# Side-chain swaps in a minibinder against a halobacterial PIN-domain protein

Target sequence: MTDSTVDFHPLFVDTGPLYARFDSADRHHDRTVSVLSRIREGSLRYRPLYTSRYVLGELTRLLLYNIGHTAASTALSTIRNSDLFVVLSDEQRSFQAACETFARYDDQAISLVDHLSAALAETHDIDHVFSFDCDFDTLGYVRVPDAHS

Starting binder sequence: GPYTEEEMREMARLAAEGKDEELLKILSNVMGYALGRPVSLEEVVRFAKEHPEELVEYIKLYTEA

The target was a putative nucleic acid-binding protein from Halobacteria containing a PIN domain. The 65-residue binder set its second helix against the site, with Glu22 and Ile26 along the target's Gly68–Thr74 stretch, Asn29 at target Ser24, and Tyr33 against target Arg21, His29 and Val33. Near the binder's ends, Pro2 and Tyr3 met target Ser77 and Thr74, Tyr62 met target Arg21, Phe22 and Thr74, and Ala65 reached target Arg40 and Ser82.

All structures and binding effects were predicted by computation, and none was measured. Each variant carried one binder swap and was compared with the baseline, the best design up to that point.

## Aspartate in place of Glu22

Aspartate in place of Glu22 was predicted to improve binding greatly. Both residues hydrogen-bonded to the backbone of target His69 and Thr70, but aspartate also bonded to the Thr70 side chain, while giving up contact with target Gly68. Carboxylates suit the exposed amides at the start of a helix, and the shorter one probably fitted there more precisely. Asp22 was carried forward.

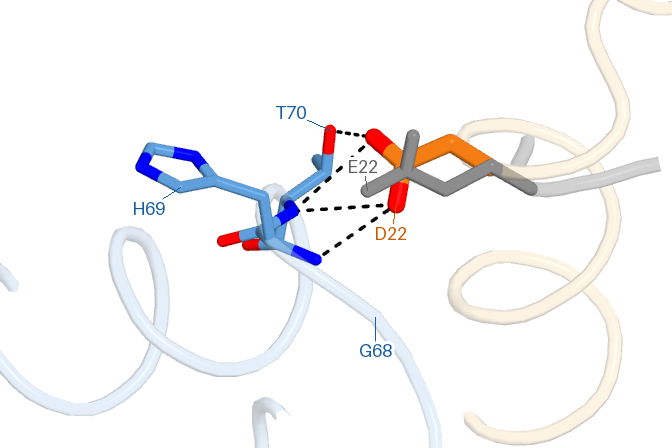
Aspartate (orange) in place of binder Glu22 (gray), with target Gly68, His69 and Thr70 (blue). In every panel, a dashed line is a polar contact in that particular model; the text follows the consensus of the predictions, so the two can differ.

## Leucine in place of Asp22

Leucine in place of Asp22 was predicted to impair binding severely, and the binder could no longer be placed reliably. Leucine resembles aspartate in shape, but its side chain cannot hydrogen-bond, suggesting that the polar links to target His69 and Thr70 mattered more than filling the space.

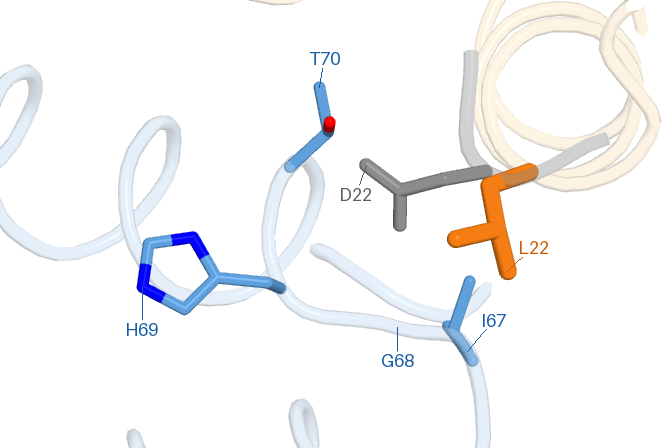
Leucine in place of binder Asp22, beside target Ile67 through Thr70.

## Arginine in place of Ile26

With arginine in place of Ile26, a large impairment of binding was predicted. Isoleucine had rested against target Thr70, Ala71 and Thr74, whereas the variant had no dependable bound arrangement. This patch of small, methyl-bearing side chains probably offered nothing to compensate for burying a charge.

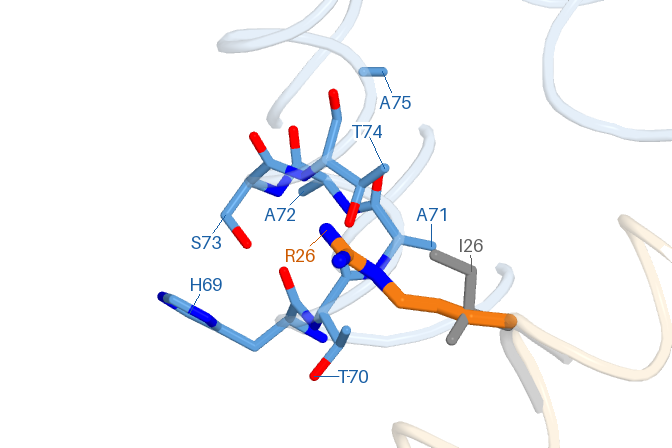
Arginine in place of binder Ile26, overlaid on the earlier design's pose, with target His69 through Ala75.

## Serine in place of Asp22

Serine in place of Asp22 was predicted to impair binding sharply. The hydrogen bonds to target His69 and Thr70 disappeared, and serine only grazed those residues and Gly68. Polarity alone seemed insufficient, perhaps because the hydroxyl lacked aspartate's reach and charge.

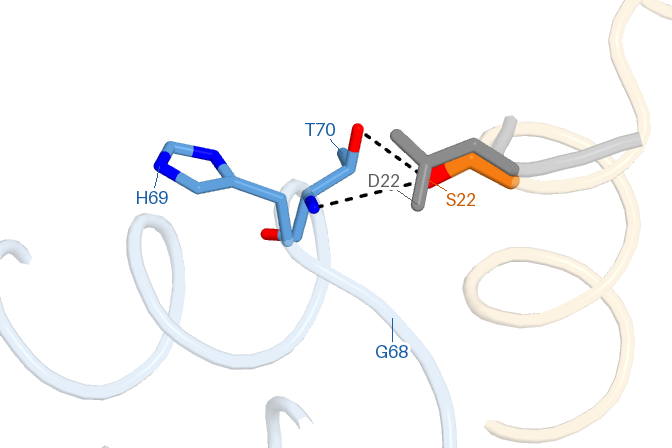
Serine in place of binder Asp22, near target Gly68, His69 and Thr70.

## Lysine in place of Gly32

Lysine in place of Gly32 was predicted to impair binding greatly. Glycine had made marginal contact with target Ser24. Lysine lay against it, and binder Asn29 gained a backbone hydrogen bond to the same serine, but binder Tyr33 lost target Val33. The added bulk may have shifted how the helix sat on this loop.

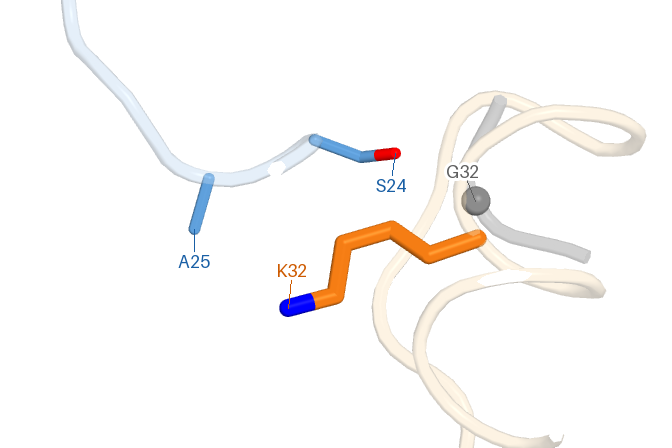
Lysine in place of binder Gly32, next to target Ser24 and Ala25.

## Alanine in place of Tyr33

Alanine in place of Tyr33 was predicted to impair binding. The ring had covered target Arg21, His29 and Val33, while alanine merely brushed target Ser24 and His29. Binder Asn29 rearranged its hydrogen bonds and reached target Asp23, which apparently did not make up for the lost packing.

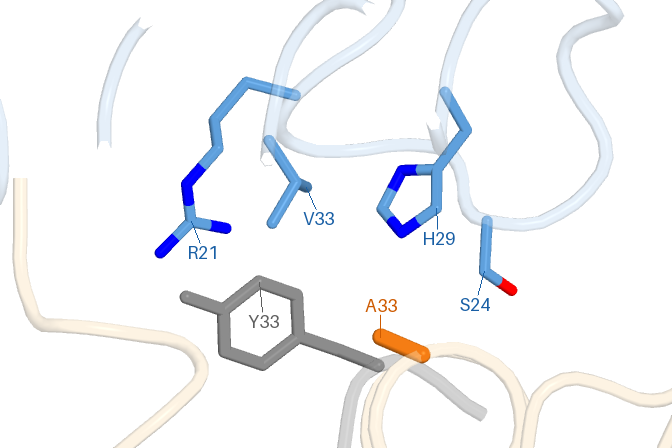
Alanine in place of binder Tyr33, with target Arg21, Ser24, His29 and Val33.

## Leucine in place of Pro2

For leucine in place of Pro2, the prediction was impaired binding. Leucine kept proline's contact with target Ser77 and added target Thr74, but binder Tyr3 stopped packing against that threonine. Leucine may have competed with its neighbour, or the loop may have needed proline's rigidity.

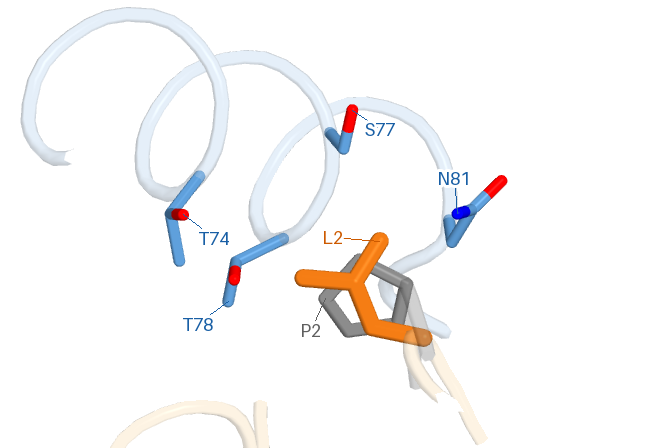
Leucine in place of binder Pro2, near target Thr74, Ser77, Thr78 and Asn81.

## Phenylalanine in place of Tyr62

Phenylalanine in place of Tyr62 was predicted to impair binding strongly. The ring still met target Phe22, and the main chain still bonded to target Arg21. Removing the hydroxyl, however, removed the hydrogen bond to the Phe22 backbone, the likeliest cause of the decline.

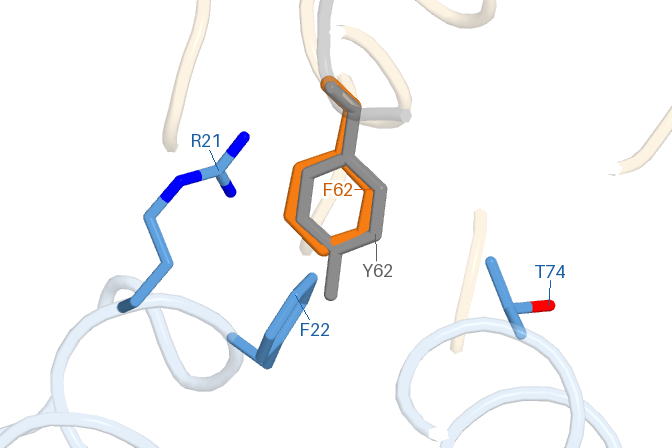
Phenylalanine in place of binder Tyr62, with target Arg21, Phe22 and Thr74.

## Isoleucine in place of Ala65

Isoleucine in place of Ala65 was predicted to improve binding. In the baseline, alanine only skimmed target Arg40, Thr78, Ser82 and Leu84. Isoleucine settled against target Phe22, Leu36, Thr78 and Phe85, and its backbone hydrogen-bonded to target Ser82. It appeared to fill a largely hydrophobic pocket that alanine left open. Ile65 joined Asp22 in the baseline.

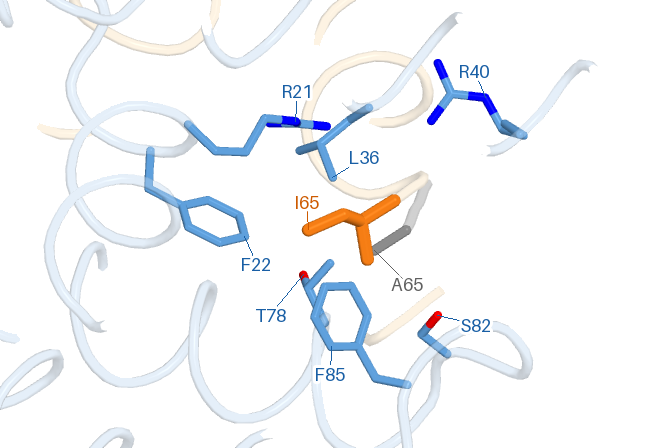
Isoleucine in place of binder Ala65, among target Phe22, Leu36, Thr78, Ser82 and Phe85.

## Phenylalanine in place of Tyr62, alongside Ile65

On the updated baseline, phenylalanine in place of Tyr62 was predicted to impair binding, though less than before. Ring contact with target Phe22 again survived while the bond to its backbone was lost. Binder Ile65 may have cushioned that loss without making the hydroxyl dispensable.

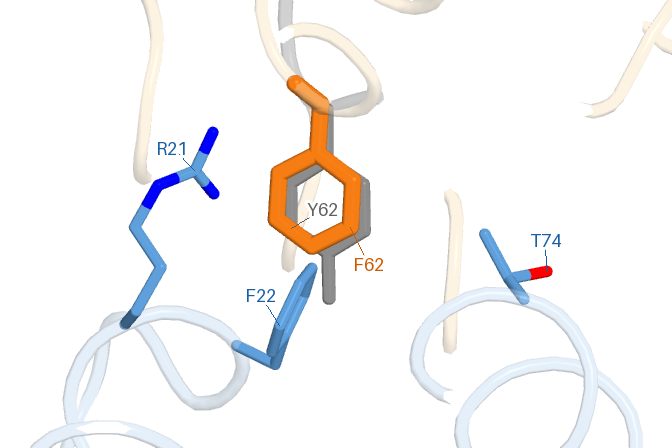
Phenylalanine in place of Tyr62 in the Ile65 binder, beside target Arg21, Phe22 and Thr74.

## Proline in place of Tyr62

Proline in place of Tyr62 was predicted to impair binding severely, and no trustworthy complex emerged. Proline could reproduce neither tyrosine's aromatic contact nor its hydroxyl bond with target Phe22. Lacking an amide hydrogen, it may also have disrupted the binder's fourth helix.

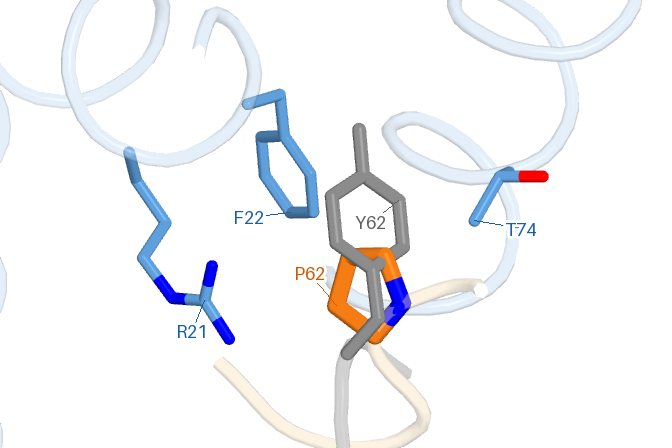
Proline in place of binder Tyr62, with target Arg21, Phe22 and Thr74.

## Tryptophan in place of Tyr62

With tryptophan in place of Tyr62, predicted binding was heavily impaired. The indole lay against target Phe22 and Thr74, and the backbone of binder Leu61 gained a hydrogen bond to target Arg21. Yet the bond to the Phe22 backbone was absent, suggesting that a larger ring could not substitute for a well-placed hydroxyl.

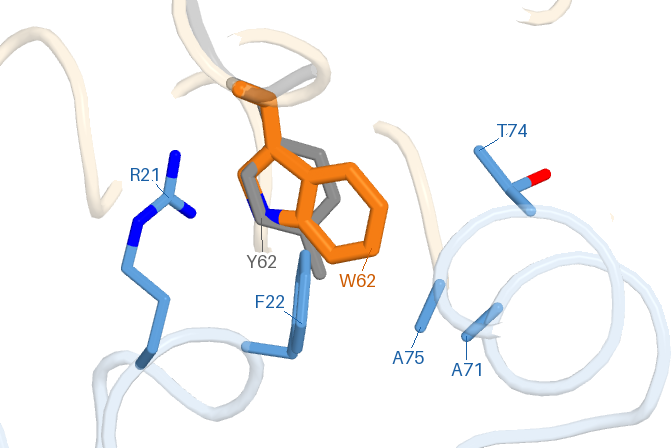
Tryptophan in place of binder Tyr62, near target Arg21, Phe22, Ala71, Thr74 and Ala75.

## Tryptophan in place of Ile65

Tryptophan in place of Ile65 was predicted to impair binding. It retained isoleucine's packing partners and extended to target Leu18, Arg21, Ser82 and Leu84, but lost the backbone hydrogen bond to Ser82. Accommodating the bulky ring may have pulled the binder's terminus out of position.

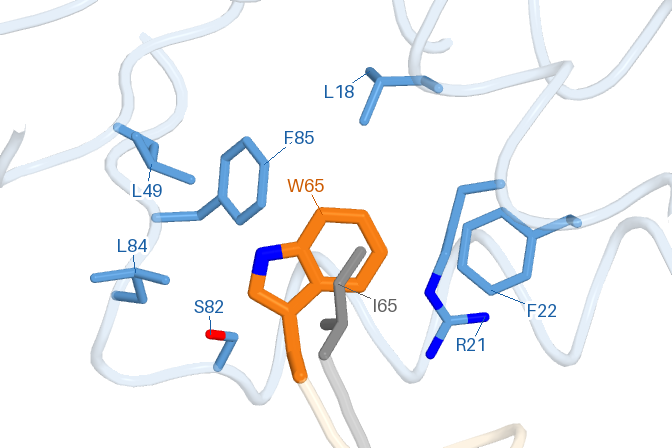
Tryptophan in place of binder Ile65, among target Leu18, Arg21, Phe22, Ser82, Leu84 and Phe85.

## Asparagine in place of Tyr3

Asparagine in place of Tyr3 was predicted to impair binding greatly. Tyrosine had both leaned on and hydrogen-bonded to target Thr74, whereas asparagine made no persistent contact. Binder Lys25 and Asn29 formed new hydrogen bonds, but binder Asp22 lost its bonds to target His69 and Thr70. Tyr3 therefore seemed to help orient the whole binder.

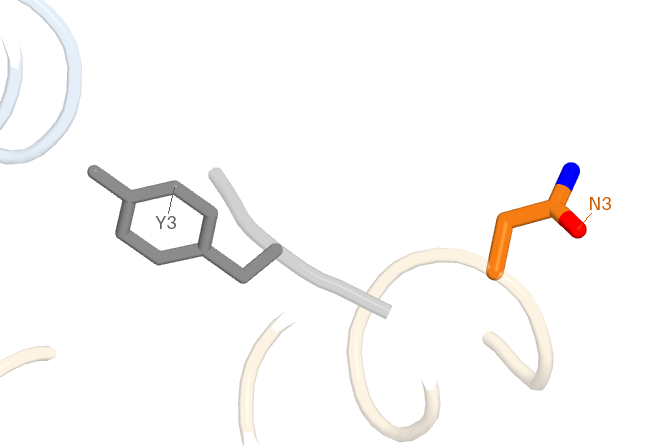
Asparagine in place of binder Tyr3, with the old binder overlaid on the new pose and no target residue near enough to draw.

## Tyrosine in place of Ile65

Tyrosine in place of Ile65 was predicted to impair binding sharply. It kept contact with target Phe22, Leu36, Thr78 and Phe85 and added Arg21, but the backbone bond to target Ser82 was lost. Both aromatic swaps probably fitted poorly, and a hydroxyl in nonpolar surroundings may explain why tyrosine fared worse than tryptophan.

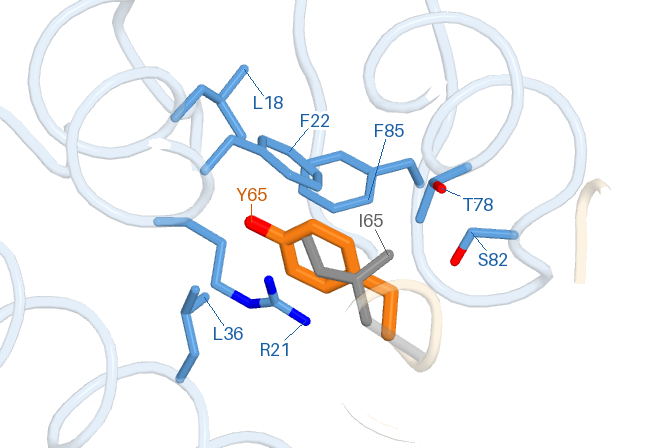
Tyrosine in place of binder Ile65, with target Arg21, Phe22, Leu36, Thr78, Ser82 and Phe85.

## Phenylalanine in place of Ile26

Phenylalanine in place of Ile26 was predicted to improve binding. It met the same target residues, Thr70, Ala71 and Thr74, perhaps covering them more fully with its flat ring. Binder Asn29 gained hydrogen bonds with target Phe22 and Ser24, and binder Asp22 shifted its packing from target Thr70 to His69. Although binder Tyr33 lost target Val33 and binder Ile65 lost target Leu36, the balance was favorable, and Phe26 entered the baseline.

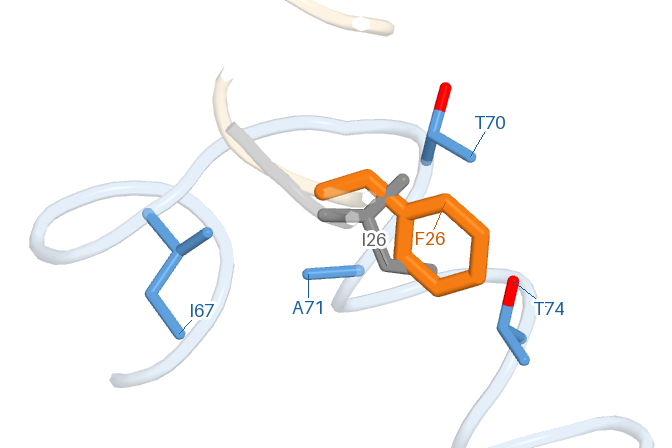
Phenylalanine in place of binder Ile26, with target Ile67, Thr70, Ala71 and Thr74.

## Histidine in place of Tyr33

Histidine in place of Tyr33 was predicted to leave binding about the same. It stayed against target His29 and added a hydrogen bond to it, but gave up target Arg21, while binder Pro2 lost target Ser77. These changes plausibly offset each other, and Tyr33 was retained.

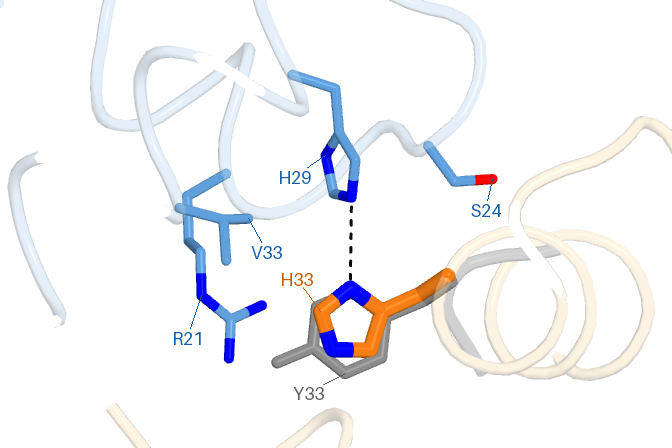
Histidine in place of binder Tyr33, near target Arg21, Ser24, His29 and Val33.

## Serine in place of Thr63

Serine in place of Thr63 made no appreciable difference to predicted binding. Both residues had only glancing contact with target Thr74 and Thr78, so threonine's methyl group probably contributed little. Binder Ile65 regained target Leu36 without evident benefit, and the swap was not kept.

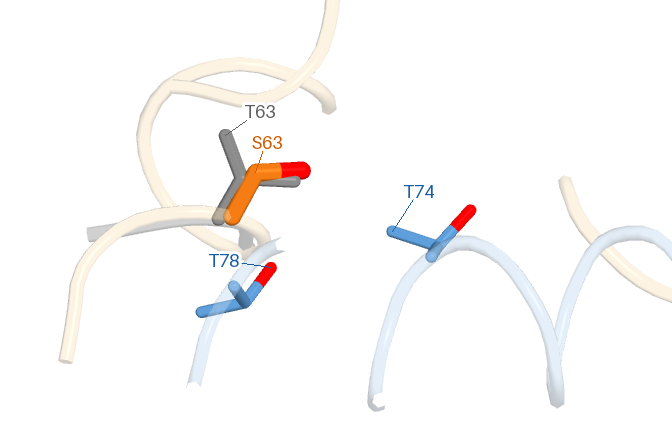
Serine in place of binder Thr63, beside target Thr74 and Thr78.

## Methionine in place of Lys25

With methionine in place of Lys25, binding was predicted to be essentially unchanged. Each side chain rested on target Ile67, suggesting that this contact relied on a flexible nonpolar stretch more than on charge. Lys25 remained.

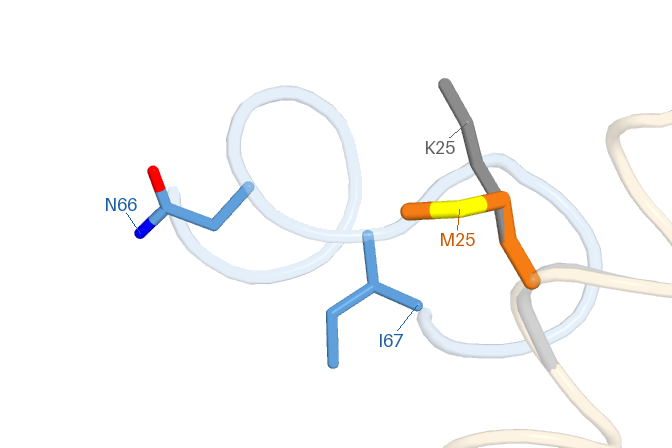
Methionine in place of binder Lys25, next to target Asn66 and Ile67.

## The resulting design

The best design combined Asp22, Phe26 and Ile65, and was predicted to bind far better than the starting binder.

Final binder sequence: GPYTEEEMREMARLAAEGKDEDLLKFLSNVMGYALGRPVSLEEVVRFAKEHPEELVEYIKLYTEI

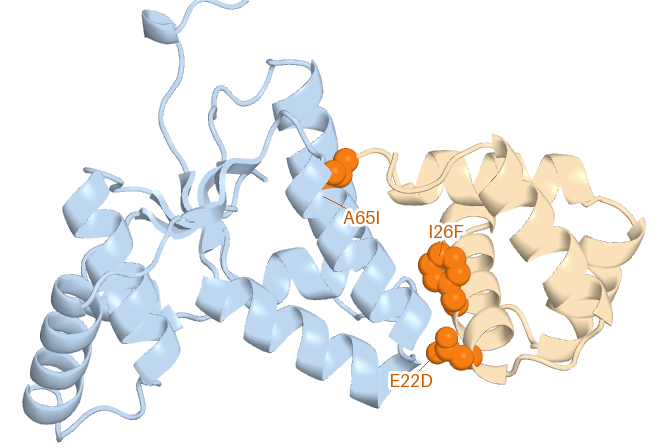
The whole final complex, with the target pale blue, the binder pale orange, and the side chains that differ from the start (Asp22, Phe26 and Ile65) as orange spheres.

## What this target wants from a binder

Along the target helix bearing Thr70 and Thr74, the predictions favored a short carboxylate at binder position 22, where aspartate far outperformed glutamate, serine and leucine. Position 26 called for a hydrophobic side chain, with phenylalanine ahead of isoleucine and arginine strongly disfavored. In the binder's opening loop, Pro2 was preferred to leucine and Tyr3 to asparagine.

Around target Phe22, the predictions favored tyrosine at binder position 62, supplying both a ring and a hydroxyl that reached the target backbone; phenylalanine, tryptophan and proline all fell short. Position 65 was best served by the medium-sized, branched isoleucine, with alanine apparently too small and tyrosine and tryptophan too bulky.

Near target Ser24 and His29, where binder Asn29 supplied hydrogen bonds but was never varied, the predictions favored glycine over lysine at position 32 and a ring, tyrosine or histidine, over alanine at 33. Binder positions 25 and 63 tolerated the swaps tried. Overall, the predictions argued against adding bulk at the cost of an existing hydrogen bond, even when the larger side chain touched more of the target.